An asparagine sits in a loop on our target, and both chains of an antibody reach for it. The target is the DWNN domain of the E3 ubiquitin ligase PQT3-like from Arabidopsis thaliana, and the binder is an Fv.

Here is the target: IYYKFKSARDYDTIAMDGPFISVGILKDKIFETKHLGTGKDLDIVVSNAQTNEEYLDEAMLIPKNTSVLIRRVP

And here is the starting design: VH: EVQLVQSGAEVKKPGSSVKVSCKASGYSFGRYYISWVRQAPGQGLEWMGEIIPYYGDAYYAQKFQGRVTITADESTSTAYMELSSLRSEDTAVYYCAREAKGTVNLLAYWGQGTLVTVSS VL: NFMLTQPHSVSESPGKTVTISCTRSSGSIEDNAVQWYQQRPGSAPTTVIYRNDKRASGVPDRFSGSIDSSSNSASLTISGLKTEDEADYYCQSFDISTGYLVFGGGTKLTVL

Computed backbone of the complex, before any changes:
Amino acid sequence: IYYKFKSARDYDTIAMDGPFISVGILKDKIFETKHLGTGKDLDIVVSNAQTNEEYLDEAMLIPKNTSVLIRRVP
Amino acid sequence: EVQLVQSGAEVKKPGSSVKVSCKASGYSFGRYYISWVRQAPGQGLEWMGEIIPYYGDAYYAQKFQGRVTITADESTSTAYMELSSLRSEDTAVYYCAREAKGTVNLLAYWGQGTLVTVSS
Amino acid sequence: NFMLTQPHSVSESPGKTVTISCTRSSGSIEDNAVQWYQQRPGSAPTTVIYRNDKRASGVPDRFSGSIDSSSNSASLTISGLKTEDEADYYCQSFDISTGYLVFGGGTKLTVL
Repeated sequence: IYYKFKSARDYDTIAMDGPFISVGILKDKIFETKHLGTGKDLDIVVSNAQTNEEYLDEAMLIPKNTSVLIRRVP
Repeated sequence: EVQLVQSGAEVKKPGSSVKVSCKASGYSFGRYYISWVRQAPGQGLEWMGEIIPYYGDAYYAQKFQGRVTITADESTSTAYMELSSLRSEDTAVYYCAREAKGTVNLLAYWGQGTLVTVSS
Repeated sequence: NFMLTQPHSVSESPGKTVTISCTRSSGSIEDNAVQWYQQRPGSAPTTVIYRNDKRASGVPDRFSGSIDSSSNSASLTISGLKTEDEADYYCQSFDISTGYLVFGGGTKLTVL
């Protein structure tokens, strides 16, 4: 999975063990990797960088090699 | 229902500043990005920047960097756009717009627009 | 950075079909989905098409959207034209490299 914050210039990557990852697990990995615990309530919205679809259900599966956009929300 | 209500029309002199307000209702104000988009008379739409009100983080188009300031006040559910060093070319209708739920980069709800006229 | 180029104006008779083009100047039209807005005189824009080909709620099925990779463009097609369709139409995409929303120059549709 390639991911970036919407206004950032470059993608980073998240390693996967299979052909799909759930939105919930992807969020957990991003929180861990970016140390996103700030003392405010914090969630992220994950969207497909090509189609503009937001992944609203954490059980949704995202295919390997998908590019996503990330935005912080309360 | 989501509503965005903007402040009234303004007439300004060159070199001054204008601050347009956008009062939101019908949703959790801090959670959704608000963009500002302007439209000069007879011209197209031009994106100026956006803000996420809970964090107060604003992001601006290059053309307006240094002249525009976008802010938000959660206590009043109101976003603001201030444009400084006004020129006649800044005469336009200024819109606030809230992002869609379910689709990123889509402006789903728009204010009624605020005409700012810059003349000597 | 890229631009979205639209014809300045198009016109057609009631009952006919019109297509409004939106051509991307650099990079691929497939890189980010195209949205379409309708703006009637004196009013704010409203969404008609999002994510290339999805109709917004309340939009008649005579409105459709498509993309064409070979011409690097998106199209808004309105069949069965009605006089109420007379408006300005804007395409819009997102520039991933800058984080900016990019609007096309707009097309005035006249229904004669």

Numbering runs sequentially along each chain. Binder residues are labelled VH or VL, and unlabelled residues belong to the target. Our asparagine is Asn52, followed by the acidic Glu53 and Glu54. The site also offers the basic Lys6, Arg71 and Arg72, and the nonpolar Leu42, Val73 and Pro74. Every structure here is predicted, and every effect comes from comparing modelled interfaces, with nothing measured. Each trial mutates the best design so far, which we call the template.

## Trial 1: VH I52L/Y54F/K101E, VL F94E

VH Ile52 grazes Arg72, VH Tyr54 rests on Pro74, and VH Lys101 brushes Glu54. VL Phe94 lies against Lys6 and Leu69. When we change all four, predicted affinity falls, so we keep the starting design.

The new VH residues behave much like the old ones, but VL Glu94 hardly reaches Lys6 or Leu69. Giving up aromatic packing without gaining a salt bridge is a plausible cause, though we cannot separate the mutations.

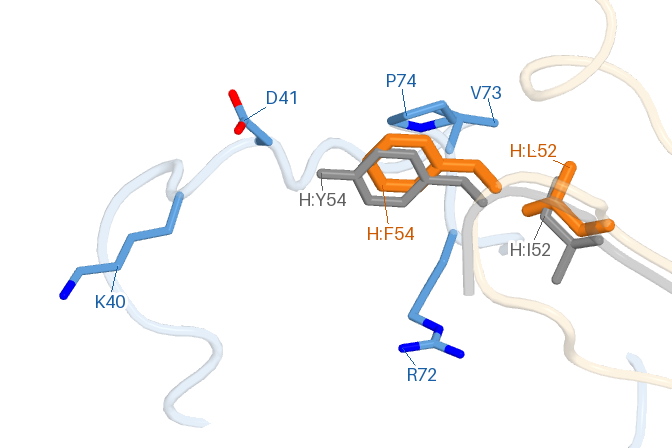
VH Y54F/I52L are shown near Arg72, Val73 and Pro74, with old side chains gray, new ones orange and target residues blue. The close-ups each come from a single predicted structure, whose polar contacts are dashed; the discussion ignores those that don't recur across predictions.

## Trial 2: VH I52D, VL F94Y

Now we revisit VH Ile52, at the edge of Arg72, and VL Phe94, on Lys6 and Leu69. This design is more likely to bind, by the model, and becomes the template.

VL Tyr94 keeps a ring on Leu69 and hydrogen-bonds to the Lys6 backbone, while VH Glu99 gains a salt bridge with Lys6. VH Asp52 only grazes Arg72, although its charge may suit that basic neighbourhood. Either mutation could be responsible.

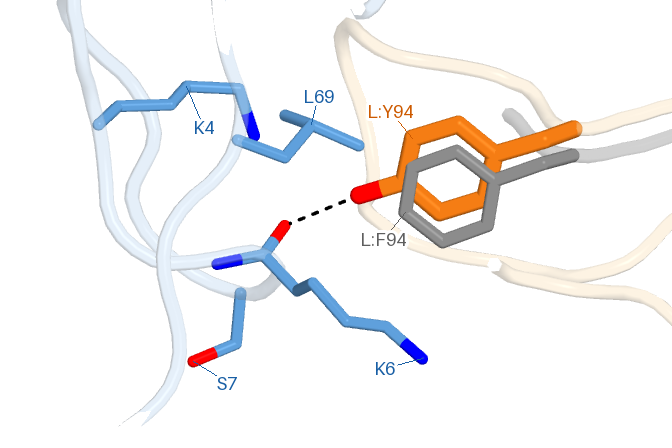
VL F94Y is shown with Lys4, Lys6, Ser7 and Leu69.

## Trial 3: VH Y54F

What happens if VH Tyr54, resting on Pro74, loses its hydroxyl? Predicted affinity holds about level, and the template stays. VH Phe54 sits on the same proline, which suggests that the hydroxyl contributes little in this setting.

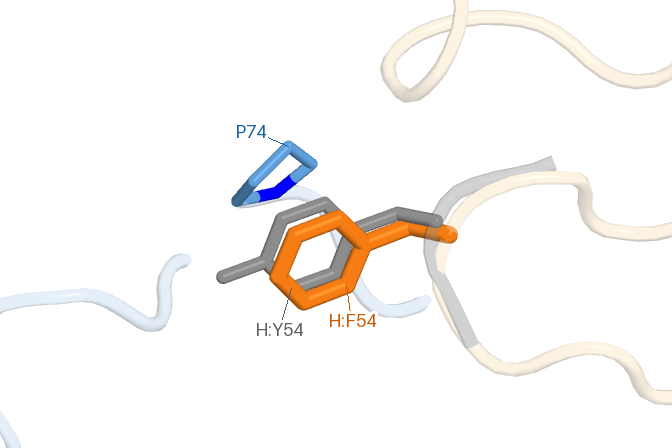
VH Y54F is shown beside Pro74.

## Trial 4: VH E50Q/Y54V

Here we replace VH Glu50, which forms a salt bridge with Lys6, along with the VH Tyr54 ring on Pro74. The model finds binding about as likely as before, and we take neither mutation forward.

VH Gln50 hydrogen-bonds to Lys6, and VH Val54 still meets Pro74. Each replacement keeps its partner, which may be why so little changes.

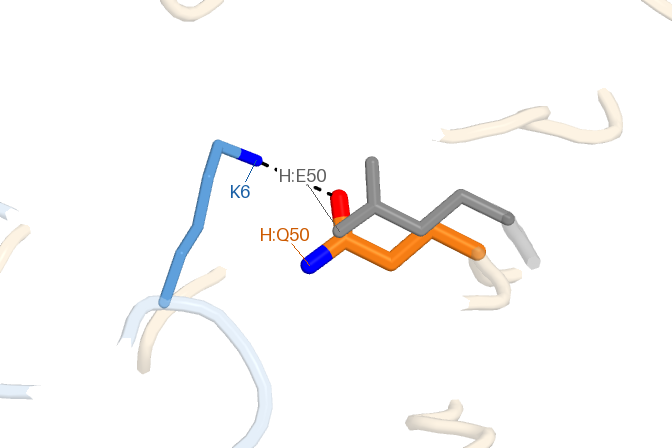
VH E50Q is shown beside Lys6.

## Trial 5: VL D31N/L101I

Over on the light chain, VL Asp31 skims Ala49 and Gln50, and VL Leu101 makes no lasting contact. Mutating them leaves predicted affinity essentially unchanged, so the template stands.

The replacements are just as detached. Some contacts shift elsewhere, but these look like conservative changes outside the core of the interface.

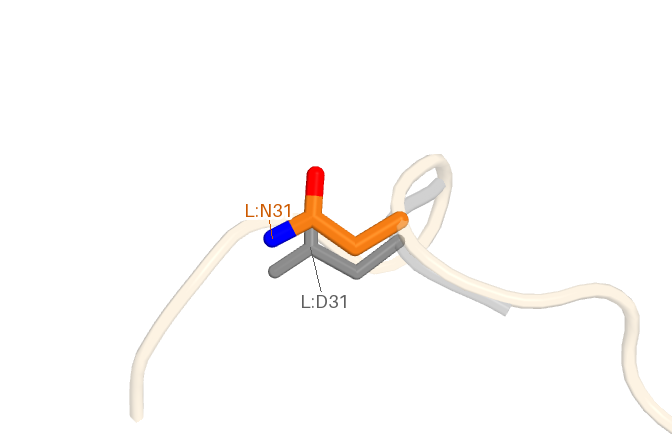
VL D31N is shown with no target residue close enough to draw.

## Trial 6: VH G30L/Y54F

Both positions face Pro74, with VH Gly30 just reaching it and VH Tyr54 lying against it. By the model, the pair makes little difference, and we keep the template.

VH Leu30 now leans on Pro74, and VH Phe54 covers Val73 as well. However, VH Tyr55 leaves Leu42 and VH Glu99 loses its salt bridge with Lys6, so gains and losses may cancel.

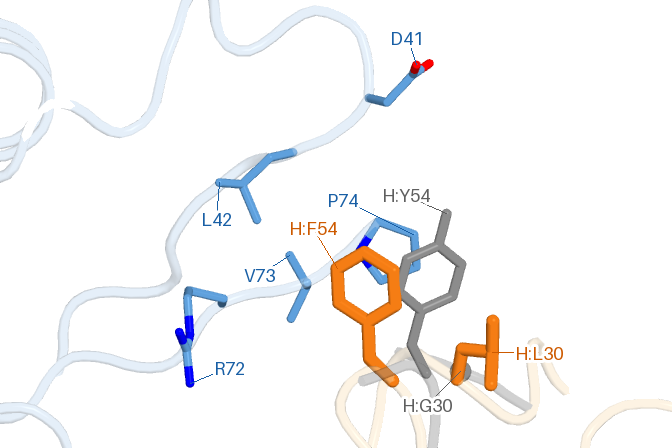
VH Y54F/G30L are shown with Leu42, Arg72, Val73 and Pro74.

## Trial 7: VH Y55E, VL N32Y

VH Tyr55 lies across Leu42 and Arg72, while VL Asn32 hydrogen-bonds to Asn52 and the Ala49 backbone. With both replaced, predicted affinity falls steeply, and we discard the pair.

The model cannot place this binder reliably, so there are no new contacts to read. Losing a ring at one position or crowding the Asn52 loop at the other could explain it.

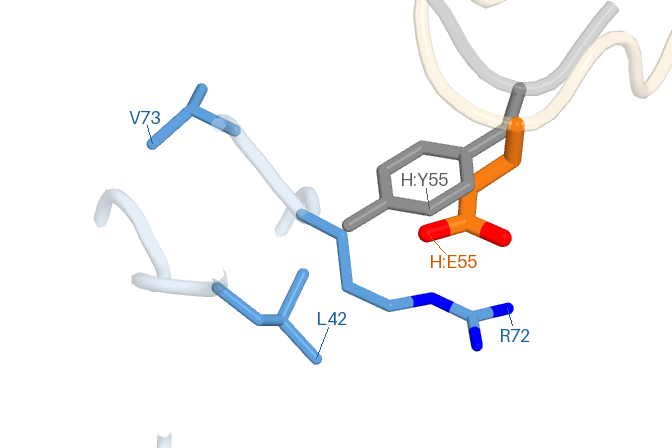
VH Y55E is shown with Leu42, Arg72 and Val73.

## Trial 8: VH Y54F, VL D31N/N32H/A56P

We start from VH Tyr54 on Pro74, VL Asp31 skimming Ala49 and Gln50, and VL Asn32 bonded to Ala49 and Asn52. VL Ala56 has no regular partner. Predicted affinity rises slightly, and all four mutations enter the template.

VL His32 trades the old hydrogen bonds for packing against Gln50, and the VL Asn31 backbone bonds to that same glutamine. VH Phe54 stays on Pro74, and VL Pro56 remains out of contact. A better fit around Gln50 is one reading, but no mutation is isolated.

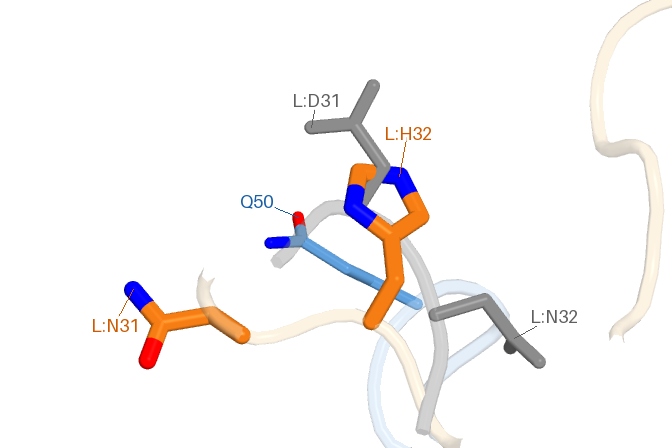
VL N32H/D31N are shown beside Gln50, with the old binder laid onto the new pose.

## Trial 9: VH Y33D/D57E

VH Tyr33 touches Lys6, Ser7 and Arg71 and hydrogen-bonds to the serine. VH Asp57 has a salt bridge with Arg72. The mutant is probably less likely to bind, by the model, so we leave it behind.

VH Asp33 forms salt bridges with Lys6 and Arg71, and VH Glu57 keeps Arg72 while its backbone bonds to Ser7. Perhaps charge pairing cannot replace the ring's packing. VL Arg51 also loses its salt bridge with Glu53.

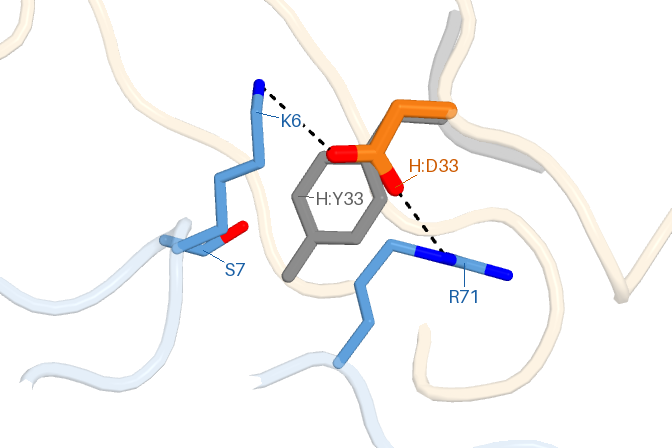
VH Y33D is shown with Lys6, Ser7 and Arg71.

## Trial 10: VH G30L, VL S28K

Neither VH Gly30 nor VL Ser28 consistently touches the target in this template. With leucine and lysine in their places, predicted affinity rises, and we carry both forward.

VH Leu30 settles on Pro74, and VH Phe54 extends to Leu42 and Arg72, while VL Lys28 finds no partner. Fuller nonpolar packing is a likely reason. But remember that VH G30L/Y54F made no difference in trial 6, so any benefit from the leucine seems to depend on its background, and the lysine may contribute.

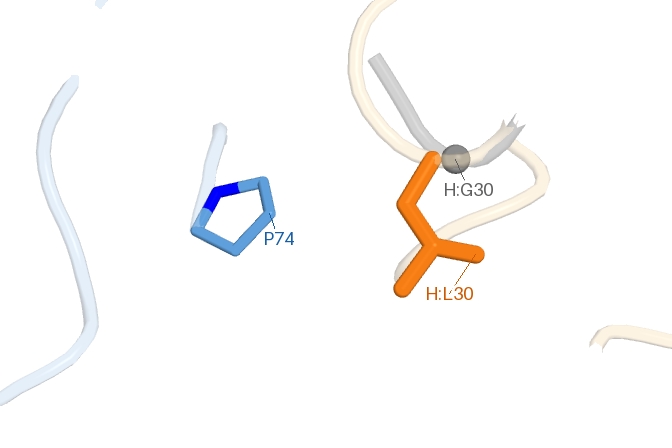
VH G30L is shown beside Pro74.

## Trial 11: VH K101E

Next we reverse the charge of VH Lys101, which only brushes Glu54. The model makes this design slightly more likely to bind, and it becomes the template.

VH Glu101 has no persistent contact, while elsewhere VH Tyr32 comes to rest on Arg71. The contacts do not clearly explain the gain, which may be indirect.

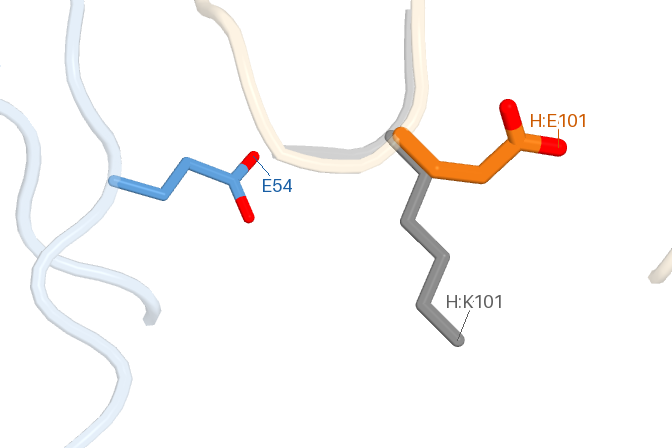
VH K101E is shown beside Glu54.

## Trial 12: VH F54Y, VL H32N

Suppose we restore two starting residues. VH Phe54 now spans Leu42, Arg72, Val73 and Pro74, while VL His32 just skims Gln50. Predicted affinity falls sharply, and the template is retained.

VH Tyr54 bonds to the Asp41 backbone but leaves Arg72, and VL Asn32 recovers its bonds to Ala49 and Asn52. Meanwhile, VH Arg31 and VH Tyr32 lose hold of Arg71. The new bonds may come with a poorer overall fit, but since the hydroxyl made no difference in trial 3, we cannot simply blame it.

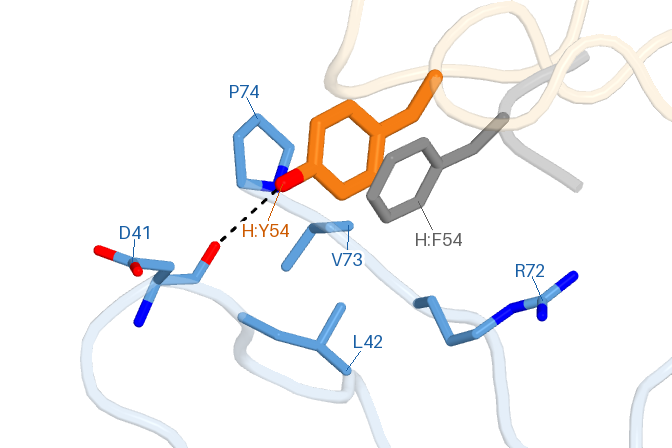
VH F54Y is shown with Asp41, Leu42, Arg72, Val73 and Pro74.

## Trial 13: VH A100K/G102L

In CDR-H3, VH Ala100 grazes Glu54, and VH Gly102 pairs with it backbone to backbone. With larger residues at both positions, the design is far less likely to bind, by the model, and we drop it.

No dependable pose emerges. One inference is that the loop needs glycine's small size or flexibility for that pairing, though the lysine could also be disruptive.

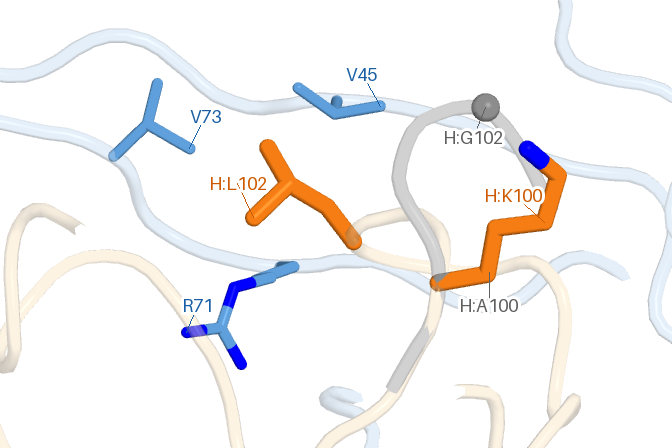
VH G102L/A100K are shown with Val45, Arg71 and Val73, the old binder laid onto the new pose.

## Trial 14: VH F54L/Y55S, VL Q35H/R51Y

VH Phe54 covers the nonpolar patch, and VH Tyr55 leans on Arg72. VL Gln35 bonds to Asn52, while VL Arg51 lies along Asn52 and forms a salt bridge with Glu53. Replacing them brings a large fall in predicted affinity, so nothing carries over.

VH Ser55 and VL His35 keep their partners. But VH Leu54 misses Leu42 and Pro74, and VL Tyr51 touches Thr51 and Glu53 with no charge to offer. VH Asp57 also loses Arg72. These losses plausibly add up.

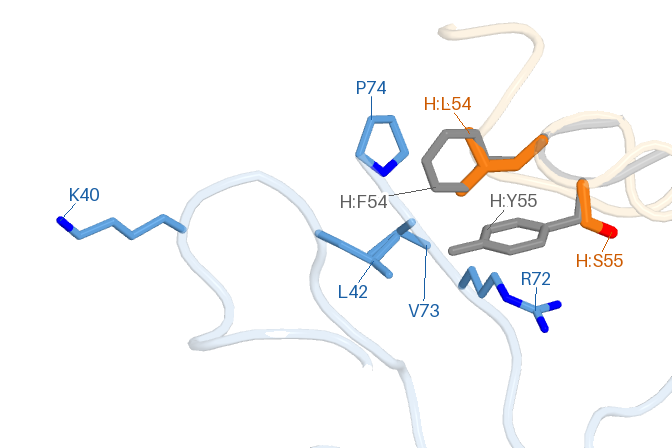
VH F54L/Y55S are shown with Leu42, Arg72, Val73 and Pro74.

## Trial 15: VH R31V/Y33Q/D52Y, VL R51K

VH Arg31 touches Val73 and bonds through its backbone to Arg71, and VH Tyr33 engages Lys6, Ser7 and Arg71. VH Asp52 now pairs with Arg72, as VL Arg51 does with Glu53. By the model, binding becomes much less likely, and we stay with the template.

VH Val31 keeps only the backbone bond, and VH Gln33 touches only Lys6. VH Tyr52 lies on Lys6 and Arg71, and VL Lys51 scarcely reaches Glu53. The lost salt bridges and ring packing probably share the blame.

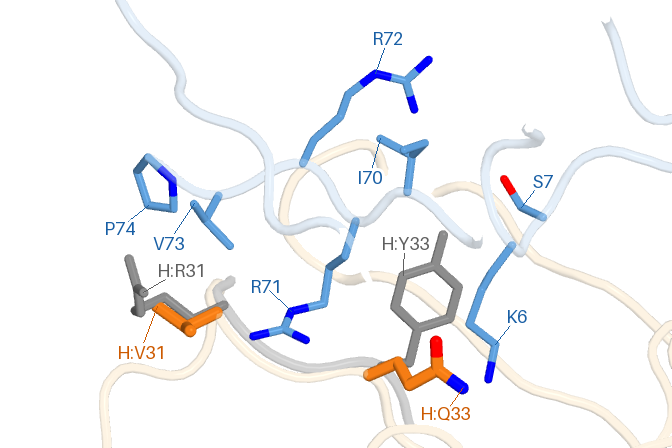
VH Y33Q/R31V are shown with Lys6, Ser7, Arg71 and Val73.

## Trial 16: VH R31G, VL H32Y/A33S/I96T

VH Arg31 meets Arg71 and Val73, and VL His32 skims Gln50. VL Ala33 bonds to the Gln50 backbone and nestles against Thr51 and Asn52, while VL Ile96 touches Tyr11, Ala49 and Gln50. Predicted affinity falls with these mutations, and the template holds.

VL Tyr32 rests on Gln50, and VL Ser33 adds bonds to Thr51 and Asn52, but VL Gln35 loses its own bond to Asn52. VL Thr96 keeps only Ala49, and VH Gly31 only Arg71. Lost packing may outweigh the new hydrogen bonds.

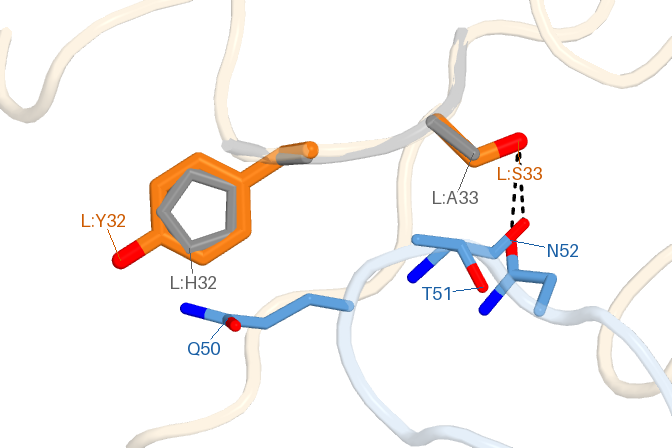
VL A33S/H32Y are shown with Gln50, Thr51 and Asn52.

## What this target wants

The best design is the template from trial 11, carrying VH G30L/I52D/Y54F/K101E and VL S28K/D31N/N32H/A56P/F94Y. Its predicted affinity is far above that of the start, and the model is moderately confident of its interface.

Here is its sequence: VH: EVQLVQSGAEVKKPGSSVKVSCKASGYSFLRYYISWVRQAPGQGLEWMGEIDPFYGDAYYAQKFQGRVTITADESTSTAYMELSSLRSEDTAVYYCAREAEGTVNLLAYWGQGTLVTVSS VL: NFMLTQPHSVSESPGKTVTISCTRSSGKIENHAVQWYQQRPGSAPTTVIYRNDKRPSGVPDRFSGSIDSSSNSASLTISGLKTEDEADYYCQSYDISTGYLVFGGGTKLTVL

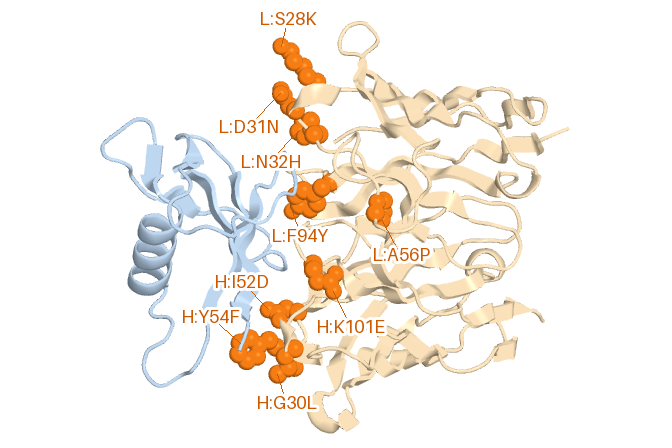
The whole complex is shown with the target pale blue, the binder pale orange and the side chains that differ from the start as orange spheres.

Around Asn52, the predictions favor a close backbone fit, with VL Ala33 pairing with Gln50, VH Val104 with Asn52 and VH Gly102 with Glu54. These compact residues are supported by a hydrogen bond from VL Gln35, the long positive reach of VL Arg51 and nonpolar packing from VL Ile96.

At the basic residues, they favor acids alongside rings. VH Glu50 and VH Glu99 meet Lys6, VH Asp52 and VH Asp57 meet Arg72, and VH Tyr33 spans Lys6, Ser7 and Arg71. On the nonpolar surfaces, they favor VL Tyr94 against Leu69, VH Leu30 against Pro74 and VH Phe54 across Leu42, Val73 and Pro74.

The modelled results argue against trading the rings at VH 33, VH 55 or VL 94 for smaller polar residues, enlarging VH 100 and 102 together, or giving up packing for extra hydrogen bonds. Most of these lessons come from grouped mutations, so treat each as a predicted preference that may depend on the rest of the design.